The binder covered a patch of sigma-70 region 4 from Branchiibius hedensis where several strands lie beside a helix. The patch offered exposed backbone, nonpolar side chains and a few charges.

Target sequence: MVAAVSTYTAMVTRDGSLWFVDIPEVGIATQVRTLRDVDAMTTEAIALTLDVPPDTVTVHVLIDPGDSVRRHLQAAEQSRKESAEANARAASEVRAAARELAASGATLRDIGRVLNVSHQRAQQLVKG

The starting design was a 63-residue minibinder: MDQEFLLKFLRKIFRPSKTPEEDAERFVRFNPFMFEKAIKESGLSEEEGKKMLLEAIKELYKQ

Structure prediction before any mutation:
């Protein structure tokens, strides 16, 4: 016999020294000390409340670290984007400098010395 | 959901944090409908229900 399996969403947030676990579809909340306990604790809480076997309960866990933590993560992502953009601009300016020198007749050896790059890199900057 | 179920649920999910008083307040905040139904069905006032919950939590701290 195959028992019906129901899936519930557990929304997890930090509350002091514990993780608060809200299960709105059942109208209960529970708590865990560490996130590795969320699946077991939530399954047991739901099964107890609905009076069903635990193996008929599946939980989809969503973790919300809070606005402050999220802002830090977002700021880190933005900083990485800005770094990539700054590197791209620097590369573009170096290429422009190489090409300007080449247009004035400078040798690849002289261009490499001015830009502090190898002869091969200077050639790439002028060609590319 | 009555007093017996409320206490069974509490024992299943309870984890001590700082004090029994704070833990009792957190439990009611987290499960307000269960708490309200349990005290109504048991004929307890809100204050009587909170005292019952606090005493149960104090027993759990001894474990």
């Amino acid at each position: 016999m195959v028992a019906a399996v129901s899936t519930y969403t557990a929304m997890v947030t930090r509350d002091g020294s514990l993780w608060f676990v809200d299960i709105p579809e059942v109208g209960i909340a529970t708590q865990v000390r560490t996130l590795r306990d969320v699946d077991a604790m939530t399954t047991e809480a739901i099964a107890l409340t609905l009076d069903v076997p635990p193996d008929t309960v599946t939980v989809h866990v969503l973790i919300d670290p809070g606005d402050s933590v999220r802002r830090h993560l977002q700021a880190a992502e933005q900083s990485r984007k800005e770094s990539a953009e700054a590197n791209a601009r620097a590369a573009s300016e170096v290429r422009a400098a190489a090409r300007e020198l080449a247009a004035s007749g400078a040798t690849l050896r002289d261009i490499g010395r001015v830009l502090n790059v190898s002869h091969q890199r200077a050639q790439q900057l002028v060609k590319g | 959901m009555d007093q017996e179920f409320l206490l069974k649920f509490l024992r299943k999910i309870f984890r001590p944090s700082k004090t029994p008083e704070e833990d009792a307040e957190r439990f009611v905040r987290f499960n307000p409908f269960m708490f309200e139904k349990a005290i109504k069905e048991s004929g307890l006032s809100e204050e009587e229900g909170k005292k019952m919950l606090l005493e149960a939590i104090k027993e759990l701290y001894k474990q």

The strands contributed target Asp15, Leu18, Phe20 and Gly27 through Val32, followed by Arg33 in a loop, and the helix contributed Met41, Glu44, Ala45, Leu48 and Thr49. Every structure and binding outcome here was computed, with nothing measured. Mutations were always in the binder, and each design was compared with its parent, the best so far. The start could not be placed on the target with confidence.

## Design 1: positions 9, 26 and 29

Phenylalanine 9 to arginine, arginine 26 to glutamine and arginine 29 to methionine changed the first two helices, where no contacts could yet be assigned. With these introduced, the prediction was looser binding. Neither design docked reliably, so contacts offered no explanation.

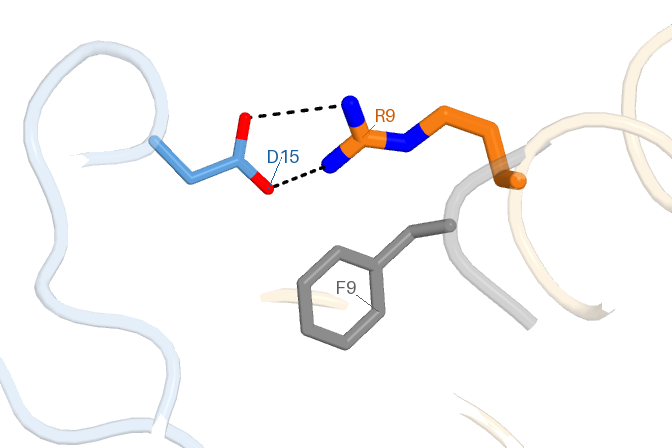
Phenylalanine 9 to arginine with target Asp15, the old binder laid onto the new pose (old side chain gray, new orange, target residues blue). In every panel, a dashed line is a polar contact in that particular model; the description keeps to bonds found in a majority of the models.

## Design 2: positions 30 and 33

Phenylalanine 30 to arginine and phenylalanine 33 to lysine replaced two aromatics of the still unplaced binder. The predicted binding outlook was positive, and this became the parent. A defined pose appeared, with Arg30 forming a salt bridge to target Asp15 and lying against Phe20, while Lys33 had no lasting partner. Arginine plausibly suited a spot with an acid beside a ring, though removing Phe33 may also have helped.

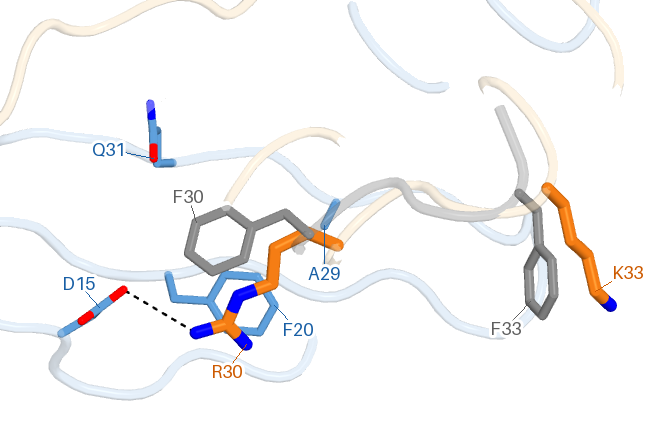
Phenylalanine 30 to arginine and phenylalanine 33 to lysine, with target Asp15 and Phe20.

## Design 3: positions 5, 31 and 34

Next came phenylalanine 5 to tyrosine, asparagine 31 to glycine and methionine 34 to arginine. Phe5 had rested on target Leu48 and Thr49, Asn31 had hydrogen-bonded to the Ala29 backbone, and Met34 had grazed Ile28 and Thr49. For predicted binding, the set was very harmful. The pose became uncertain, perhaps because glycine gave up a hydrogen bond while polar groups arrived at a greasy surface.

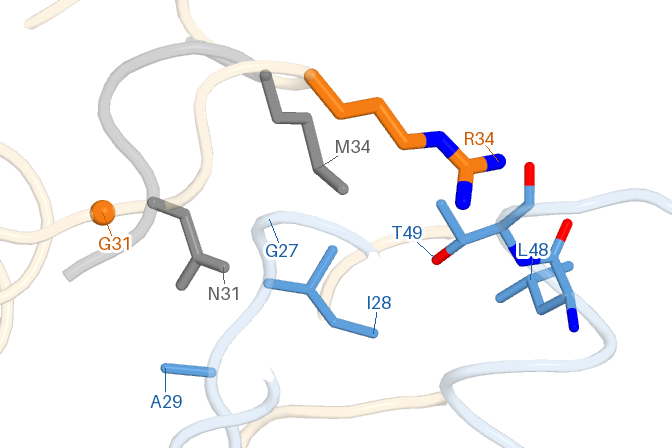
Asparagine 31 to glycine and methionine 34 to arginine, laid onto the parent's pose, with target Ile28, Ala29 and Thr49.

## Design 4: positions 9, 26 and 30

This design combined phenylalanine 9 to tyrosine, arginine 26 to tyrosine and arginine 30 to lysine. Phe9 had touched target Ile28, Ala45 and Leu48, and both arginines had paired with Asp15. Once these were introduced, the model gave much looser binding. No reliable placement survived, and disturbing both partners of Asp15 was one possible cause.

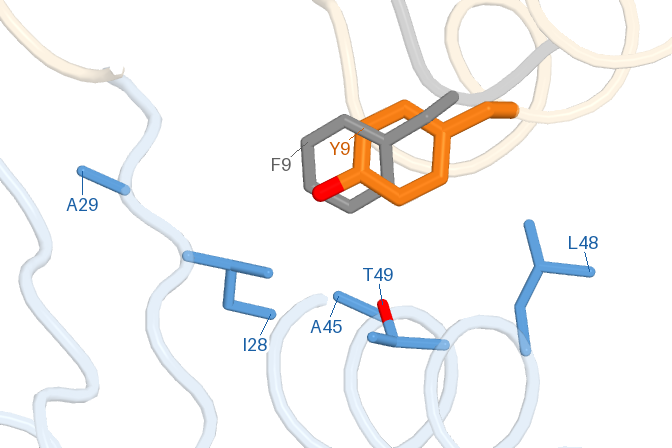
Phenylalanine 9 to tyrosine, with target Ile28, Ala45 and Leu48.

## Design 5: positions 8 and 9

Lysine 8 to arginine and phenylalanine 9 to valine altered neighbors that both touched target Leu48, with Phe9 also reaching Ile28 and Ala45. The computed outlook for binding was strongly negative. The binder no longer docked convincingly. Arginine kept the charge, so I suspected valine, which is short and favors helices poorly.

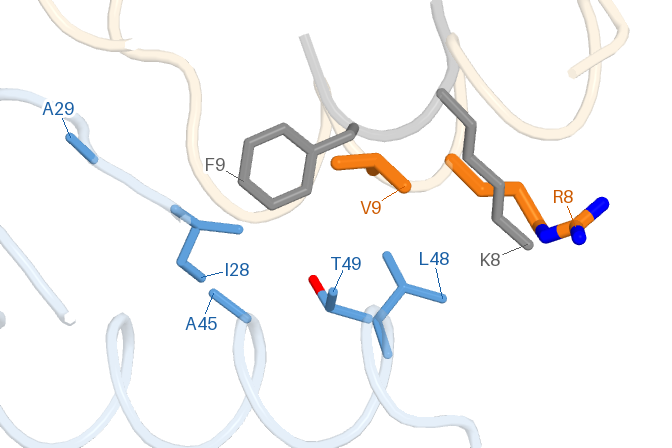
Phenylalanine 9 to valine and lysine 8 to arginine, with target Ile28, Ala45 and Leu48.

## Design 6: positions 5, 26 and 31

Phenylalanine 5 to asparagine, arginine 26 to methionine and asparagine 31 to glycine changed residues that had met target Leu48 and Thr49, Asp15, and Ala29, respectively. Together they did great harm to predicted binding. The pose dissolved, probably because a ring, a charge and a hydrogen-bonding amide all went at once.

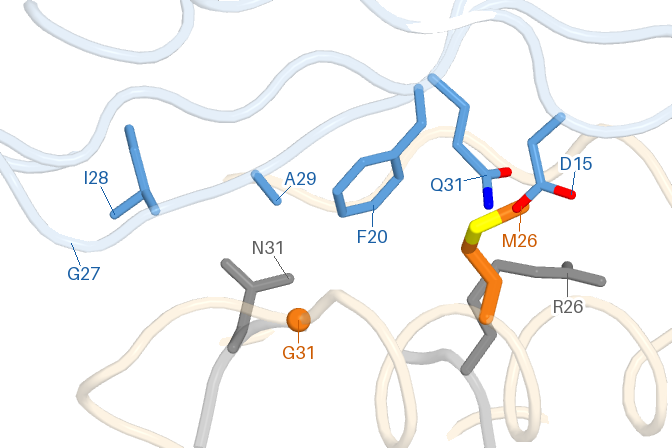
Arginine 26 to methionine and asparagine 31 to glycine, with target Asp15 and Ala29.

## Design 7: positions 1, 13 and 17

The mutations were methionine 1 to glutamate, isoleucine 13 to valine and serine 17 to glutamate. Ile13 had sat against target Thr30 and Met41, while Met1 and Ser17 only brushed Thr49 and Leu18. Introducing them loosened modelled binding. Placement became doubtful; valine may have underfilled its site, or the new acids may have suited this rather acidic target poorly.

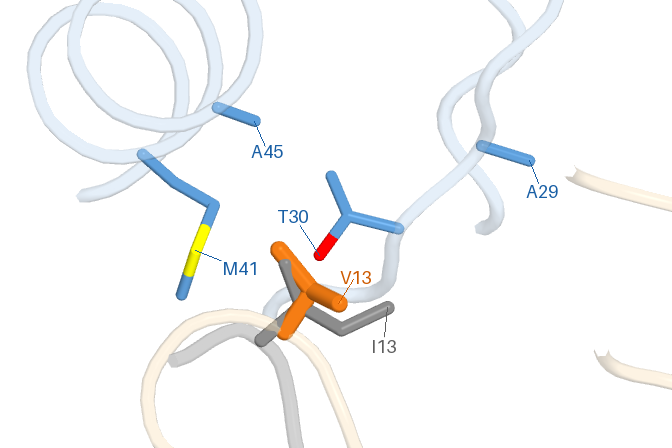
Isoleucine 13 to valine, with target Thr30 and Met41.

## Design 8: positions 12 and 26

Lysine 12 to glutamate was paired with arginine 26 to serine. Lys12 had bridged to target Glu44 and leaned on Leu48, and Arg26 had bridged to Asp15. The predicted binding outlook was negative. No trustworthy pose remained, as might follow from removing two ion pairs and setting an acid opposite Glu44.

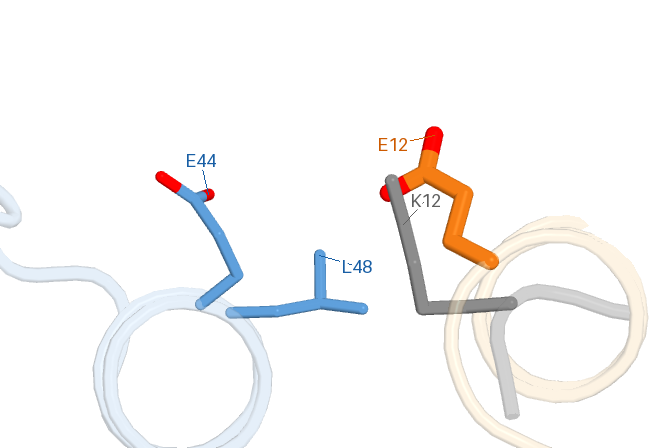
Lysine 12 to glutamate, with target Glu44 and Leu48.

## Design 9: positions 13, 15 and 38

Here the mutations were isoleucine 13 to phenylalanine, arginine 15 to isoleucine and alanine 38 to valine. Ile13 had touched target Thr30 and Met41. Arg15, in a loop, had touched Leu18 and Gln31, with a backbone hydrogen bond to the latter, and Ala38 had no regular partner. For predicted binding, the trio was highly beneficial, and it became the parent.

Phe13 spread across target Met41, Glu44, Ala45 and Leu48. Ile15 kept the old contacts and added Val32 and Arg33, while Val38 stayed clear. Binder Met34 settled onto Ile28, although Phe9 left Ile28 and Ala45 and Lys12 lost its salt bridge. Fuller nonpolar packing at 13 and 15 probably outweighed those losses, and removing a positive charge near target Arg33 may have helped.

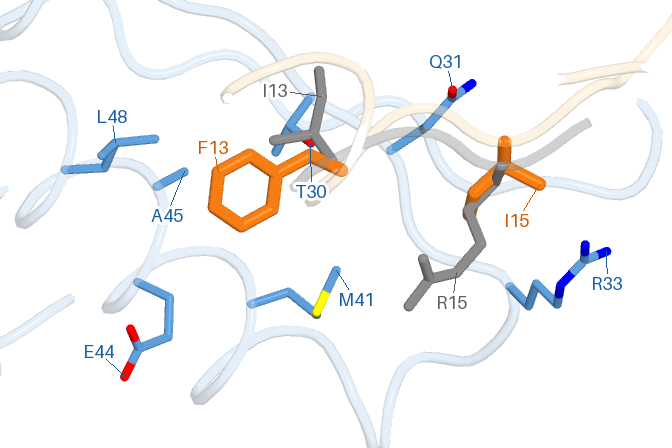
Isoleucine 13 to phenylalanine and arginine 15 to isoleucine, with target Gln31, Arg33, Met41, Ala45 and Leu48.

## Design 10: positions 10, 32 and 61

Leucine 10 to alanine, proline 32 to lysine and tyrosine 61 to lysine changed residues with no persistent hold on the target. When they were introduced, predicted binding tightened, and this became the parent. None of the new residues engaged the target either. However, Phe9 moved from target Leu48 back to Ile28 and Ala45, Phe13 gained a backbone hydrogen bond to Thr30, and Asn31 stopped packing against Ala29. The effect was presumably indirect, through how the binder's helices sat.

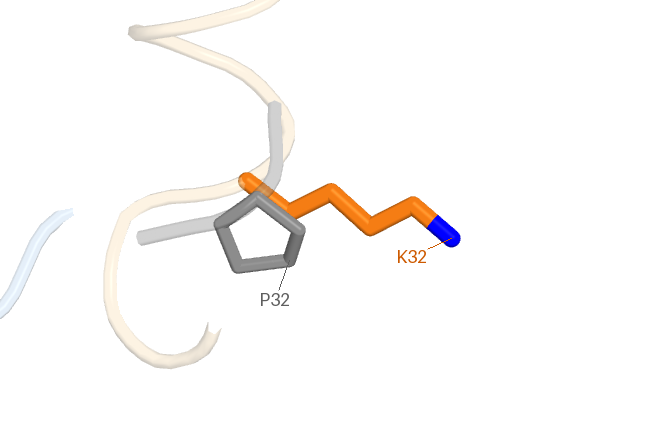
Proline 32 to lysine, with no target residue close enough to draw.

## Design 11: positions 14, 30 and 33

Phenylalanine 14 to leucine, arginine 30 to lysine and lysine 33 to arginine were all conservative. The old residues had met target Gln31, Asp15 and Phe20, and Gly27, respectively. The modelled outlook for binding was negative. Leu14 hardly reached Gln31, Lys30 kept Phe20 and added Ala29 but traded Asp15 for Asp22, and Arg33 of the binder hydrogen-bonded to the target's Glu25 backbone. The new contacts apparently did not repay the old.

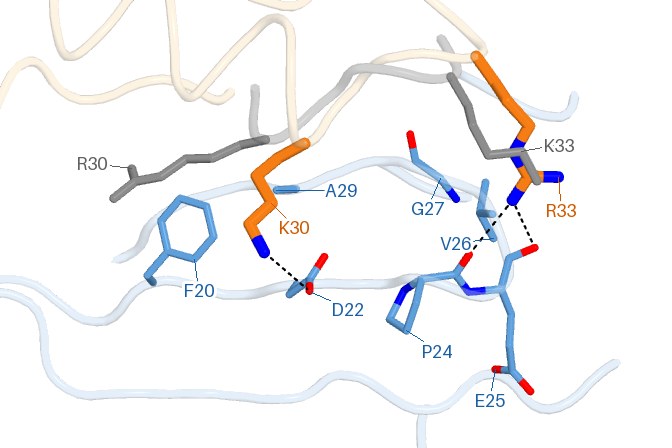
Arginine 30 to lysine and lysine 33 to arginine, with target Phe20, Asp22 and Glu25.

## Design 12: positions 13 and 34

Phenylalanine 13 to histidine and methionine 34 to asparagine replaced the ring on the target helix and a side chain covering target Ile28. The pair was very harmful to computed binding. His13 hydrogen-bonded to Thr30 and kept most of the helix contacts but lost Leu48, while Asn34 left Ile28 for a hydrogen bond to Thr49. Binder Phe14 also lost Gln31. Polar bonds seemed a poor exchange for nonpolar burial here.

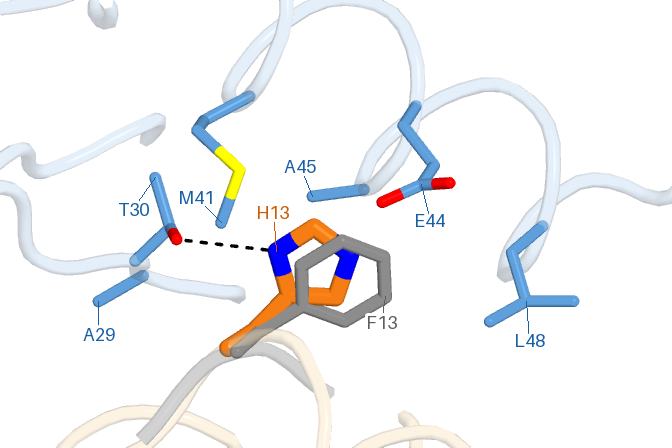
Phenylalanine 13 to histidine, with target Thr30, Met41, Ala45 and Leu48.

## Design 13: positions 8, 9 and 30

This design carried lysine 8 to arginine, phenylalanine 9 to leucine and arginine 30 to histidine. The old residues had met target Leu48, Ile28 and Ala45, and Asp15 and Phe20, respectively. With these in place, much looser binding was predicted. Arg8 only skimmed Leu48, Leu9 lost Ala45, and His30 kept Phe20 without the salt bridge. Histidine, shorter and mostly neutral, was probably a poor partner for Asp15, though all three sites lost something.

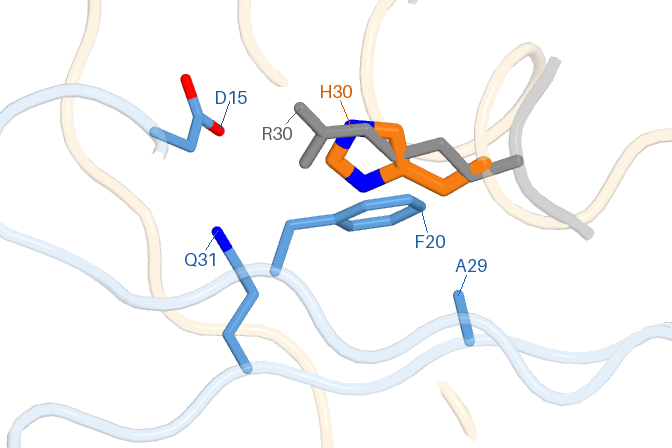
Arginine 30 to histidine, with target Asp15 and Phe20.

## Design 14: positions 5, 13 and 33

The mutations were phenylalanine 5 to leucine, phenylalanine 13 to tryptophan and lysine 33 to arginine. Both rings had lain along the target helix, and Lys33 against target Gly27. The expected binding outlook was strongly negative. The binder could no longer be placed reliably. Arginine at 33 had been compatible with docking before, so suspicion fell on an oversized tryptophan or an undersized leucine.

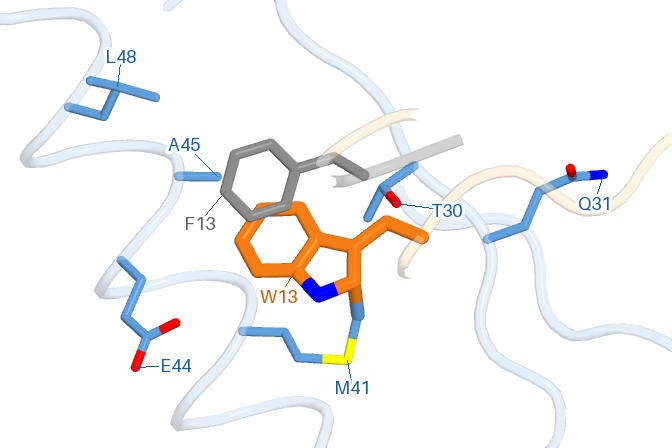
Phenylalanine 13 to tryptophan, with target Met41, Glu44, Ala45 and Leu48.

## Design 15: positions 13 and 15

Phenylalanine 13 to glutamate and isoleucine 15 to serine changed the residues covering the target helix and the patch from target Leu18 to Gln31, Val32 and Arg33. For predicted binding, this was severely harmful. The pose shifted: Glu13 touched only Thr30, Ser15 held nothing, and binder Arg26 lost Asp15. Phe5 slid toward Glu44 and Ala45. Losing both hydrophobic anchors, with possible repulsion from Glu44, was the likely cause.

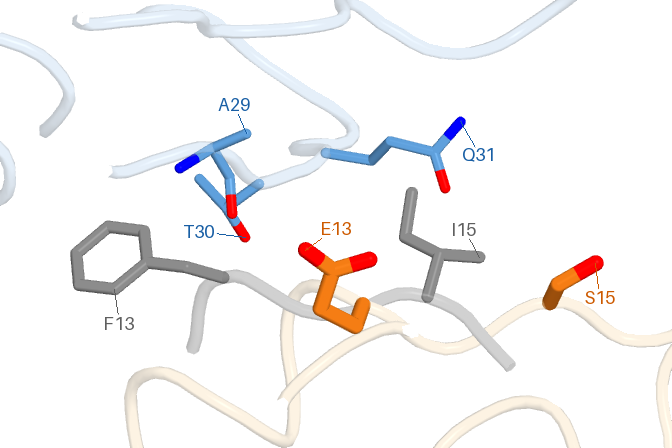
Phenylalanine 13 to glutamate and isoleucine 15 to serine, the old binder laid onto the new pose, with target Ala29, Thr30 and Gln31.

## Design 16: positions 5, 26 and 30

Phenylalanine 5 to asparagine, arginine 26 to lysine and arginine 30 to valine replaced the ring on target Leu48 and Thr49 and both partners of Asp15. Introducing them loosened modelled binding greatly. Lys26 preserved its salt bridge and added Phe20, but Val30 could only pack against Phe20 and Ala29, and Asn5 scarcely met Leu48. The lost ring and ion pair probably mattered, and a restored bridge from binder Lys12 to Glu44 did not compensate.

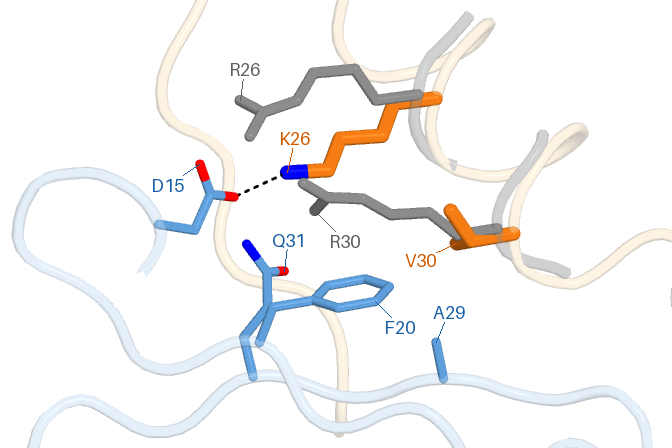
Arginine 30 to valine and arginine 26 to lysine, with target Asp15, Phe20 and Ala29.

## Design 17: positions 12 and 17

Lysine 12 to tryptophan and serine 17 to arginine enlarged residues that had only brushed target Met41 and Leu18. The predicted outlook for binding was strongly negative. Docking became unreliable. Such faint contacts did not explain the result, though crowding at the rim was conceivable.

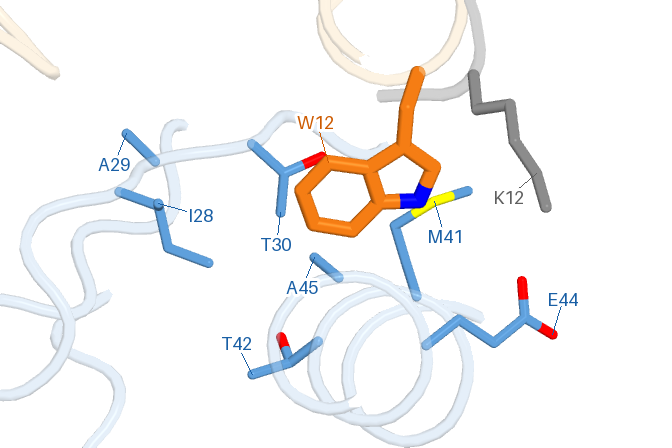
Lysine 12 to tryptophan, laid onto the parent's pose, with target Met41 and Glu44.

## Design 18: positions 9 and 15

Phenylalanine 9 to tyrosine was joined by isoleucine 15 to valine. Phe9 had touched target Ile28 and Ala45, and Ile15 had touched Leu18, Gln31, Val32 and Arg33. For computed binding, the pair was harmful. Tyr9 kept its packing and added a hydrogen bond to the Ala29 backbone, whereas Val15 lost Val32 and Arg33. The shorter reach was a plausible cause, though burying a hydroxyl may also have cost something.

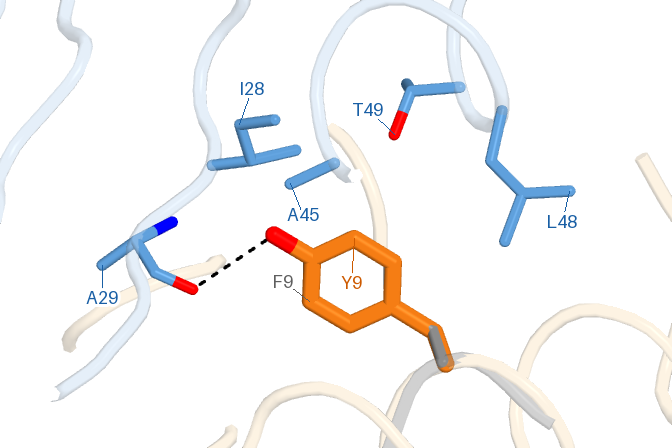
Phenylalanine 9 to tyrosine, with target Ile28, Ala29 and Ala45.

## Design 19: positions 39, 41 and 60

Isoleucine 39 to leucine, glutamate 41 to aspartate and leucine 60 to methionine changed binder residues that had no stable target contacts. With these introduced, predicted binding held about steady, and the parent was kept. The replacements also stayed off the target, and their similar chemistry presumably left the fold undisturbed.

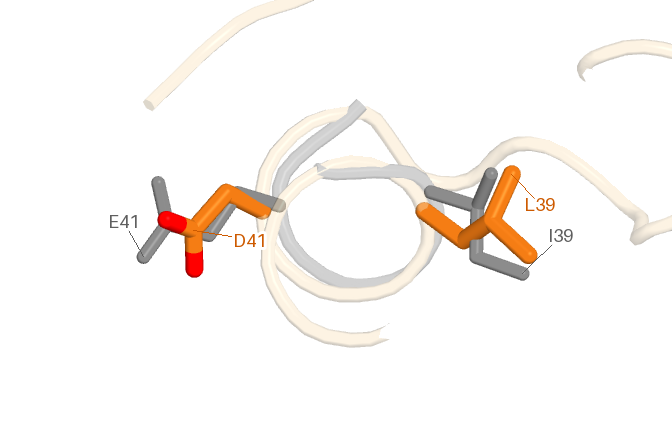
Isoleucine 39 to leucine and glutamate 41 to aspartate, with no target residue close enough to draw.

## The best design and what the target wanted

Design 10 was the best overall, carrying the mutations of designs 2, 9 and 10. It had a confidently modelled interface and far better predicted binding than the start.

Its sequence: MDQEFLLKFARKFFIPSKTPEEDAERFVRRNKKMFEKVIKESGLSEEEGKKMLLEAIKELKKQ

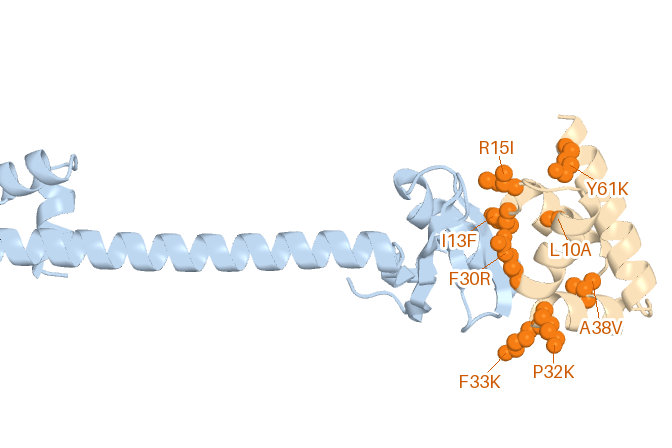
The final complex, with the target pale blue, the binder pale orange and side chains that differ from the start as orange spheres.

The predictions favored phenylalanines at binder positions 5, 9 and 13, covering the target helix and Ile28, with Lys8 and Met34 alongside. In the loop they favored Phe14 against target Gln31 and isoleucine at 15, long enough to reach Val32 and Arg33. Binder residues 13 and 15 also made backbone hydrogen bonds to target Thr30 and Gln31. On the strands, the preference was for positive charge at 26 and arginine at 30 facing target Asp15, with Asn31 bonded to the Ala29 backbone and Lys33 against Gly27.

Since mutations always came in groups, these preferences remained inferences. The predictions argued against shrinking the nonpolar anchors or making them polar, against tryptophan at 12 or 13, against added acids near target Glu44, and against giving up the Asp15 salt bridges, even in exchange for new polar contacts elsewhere.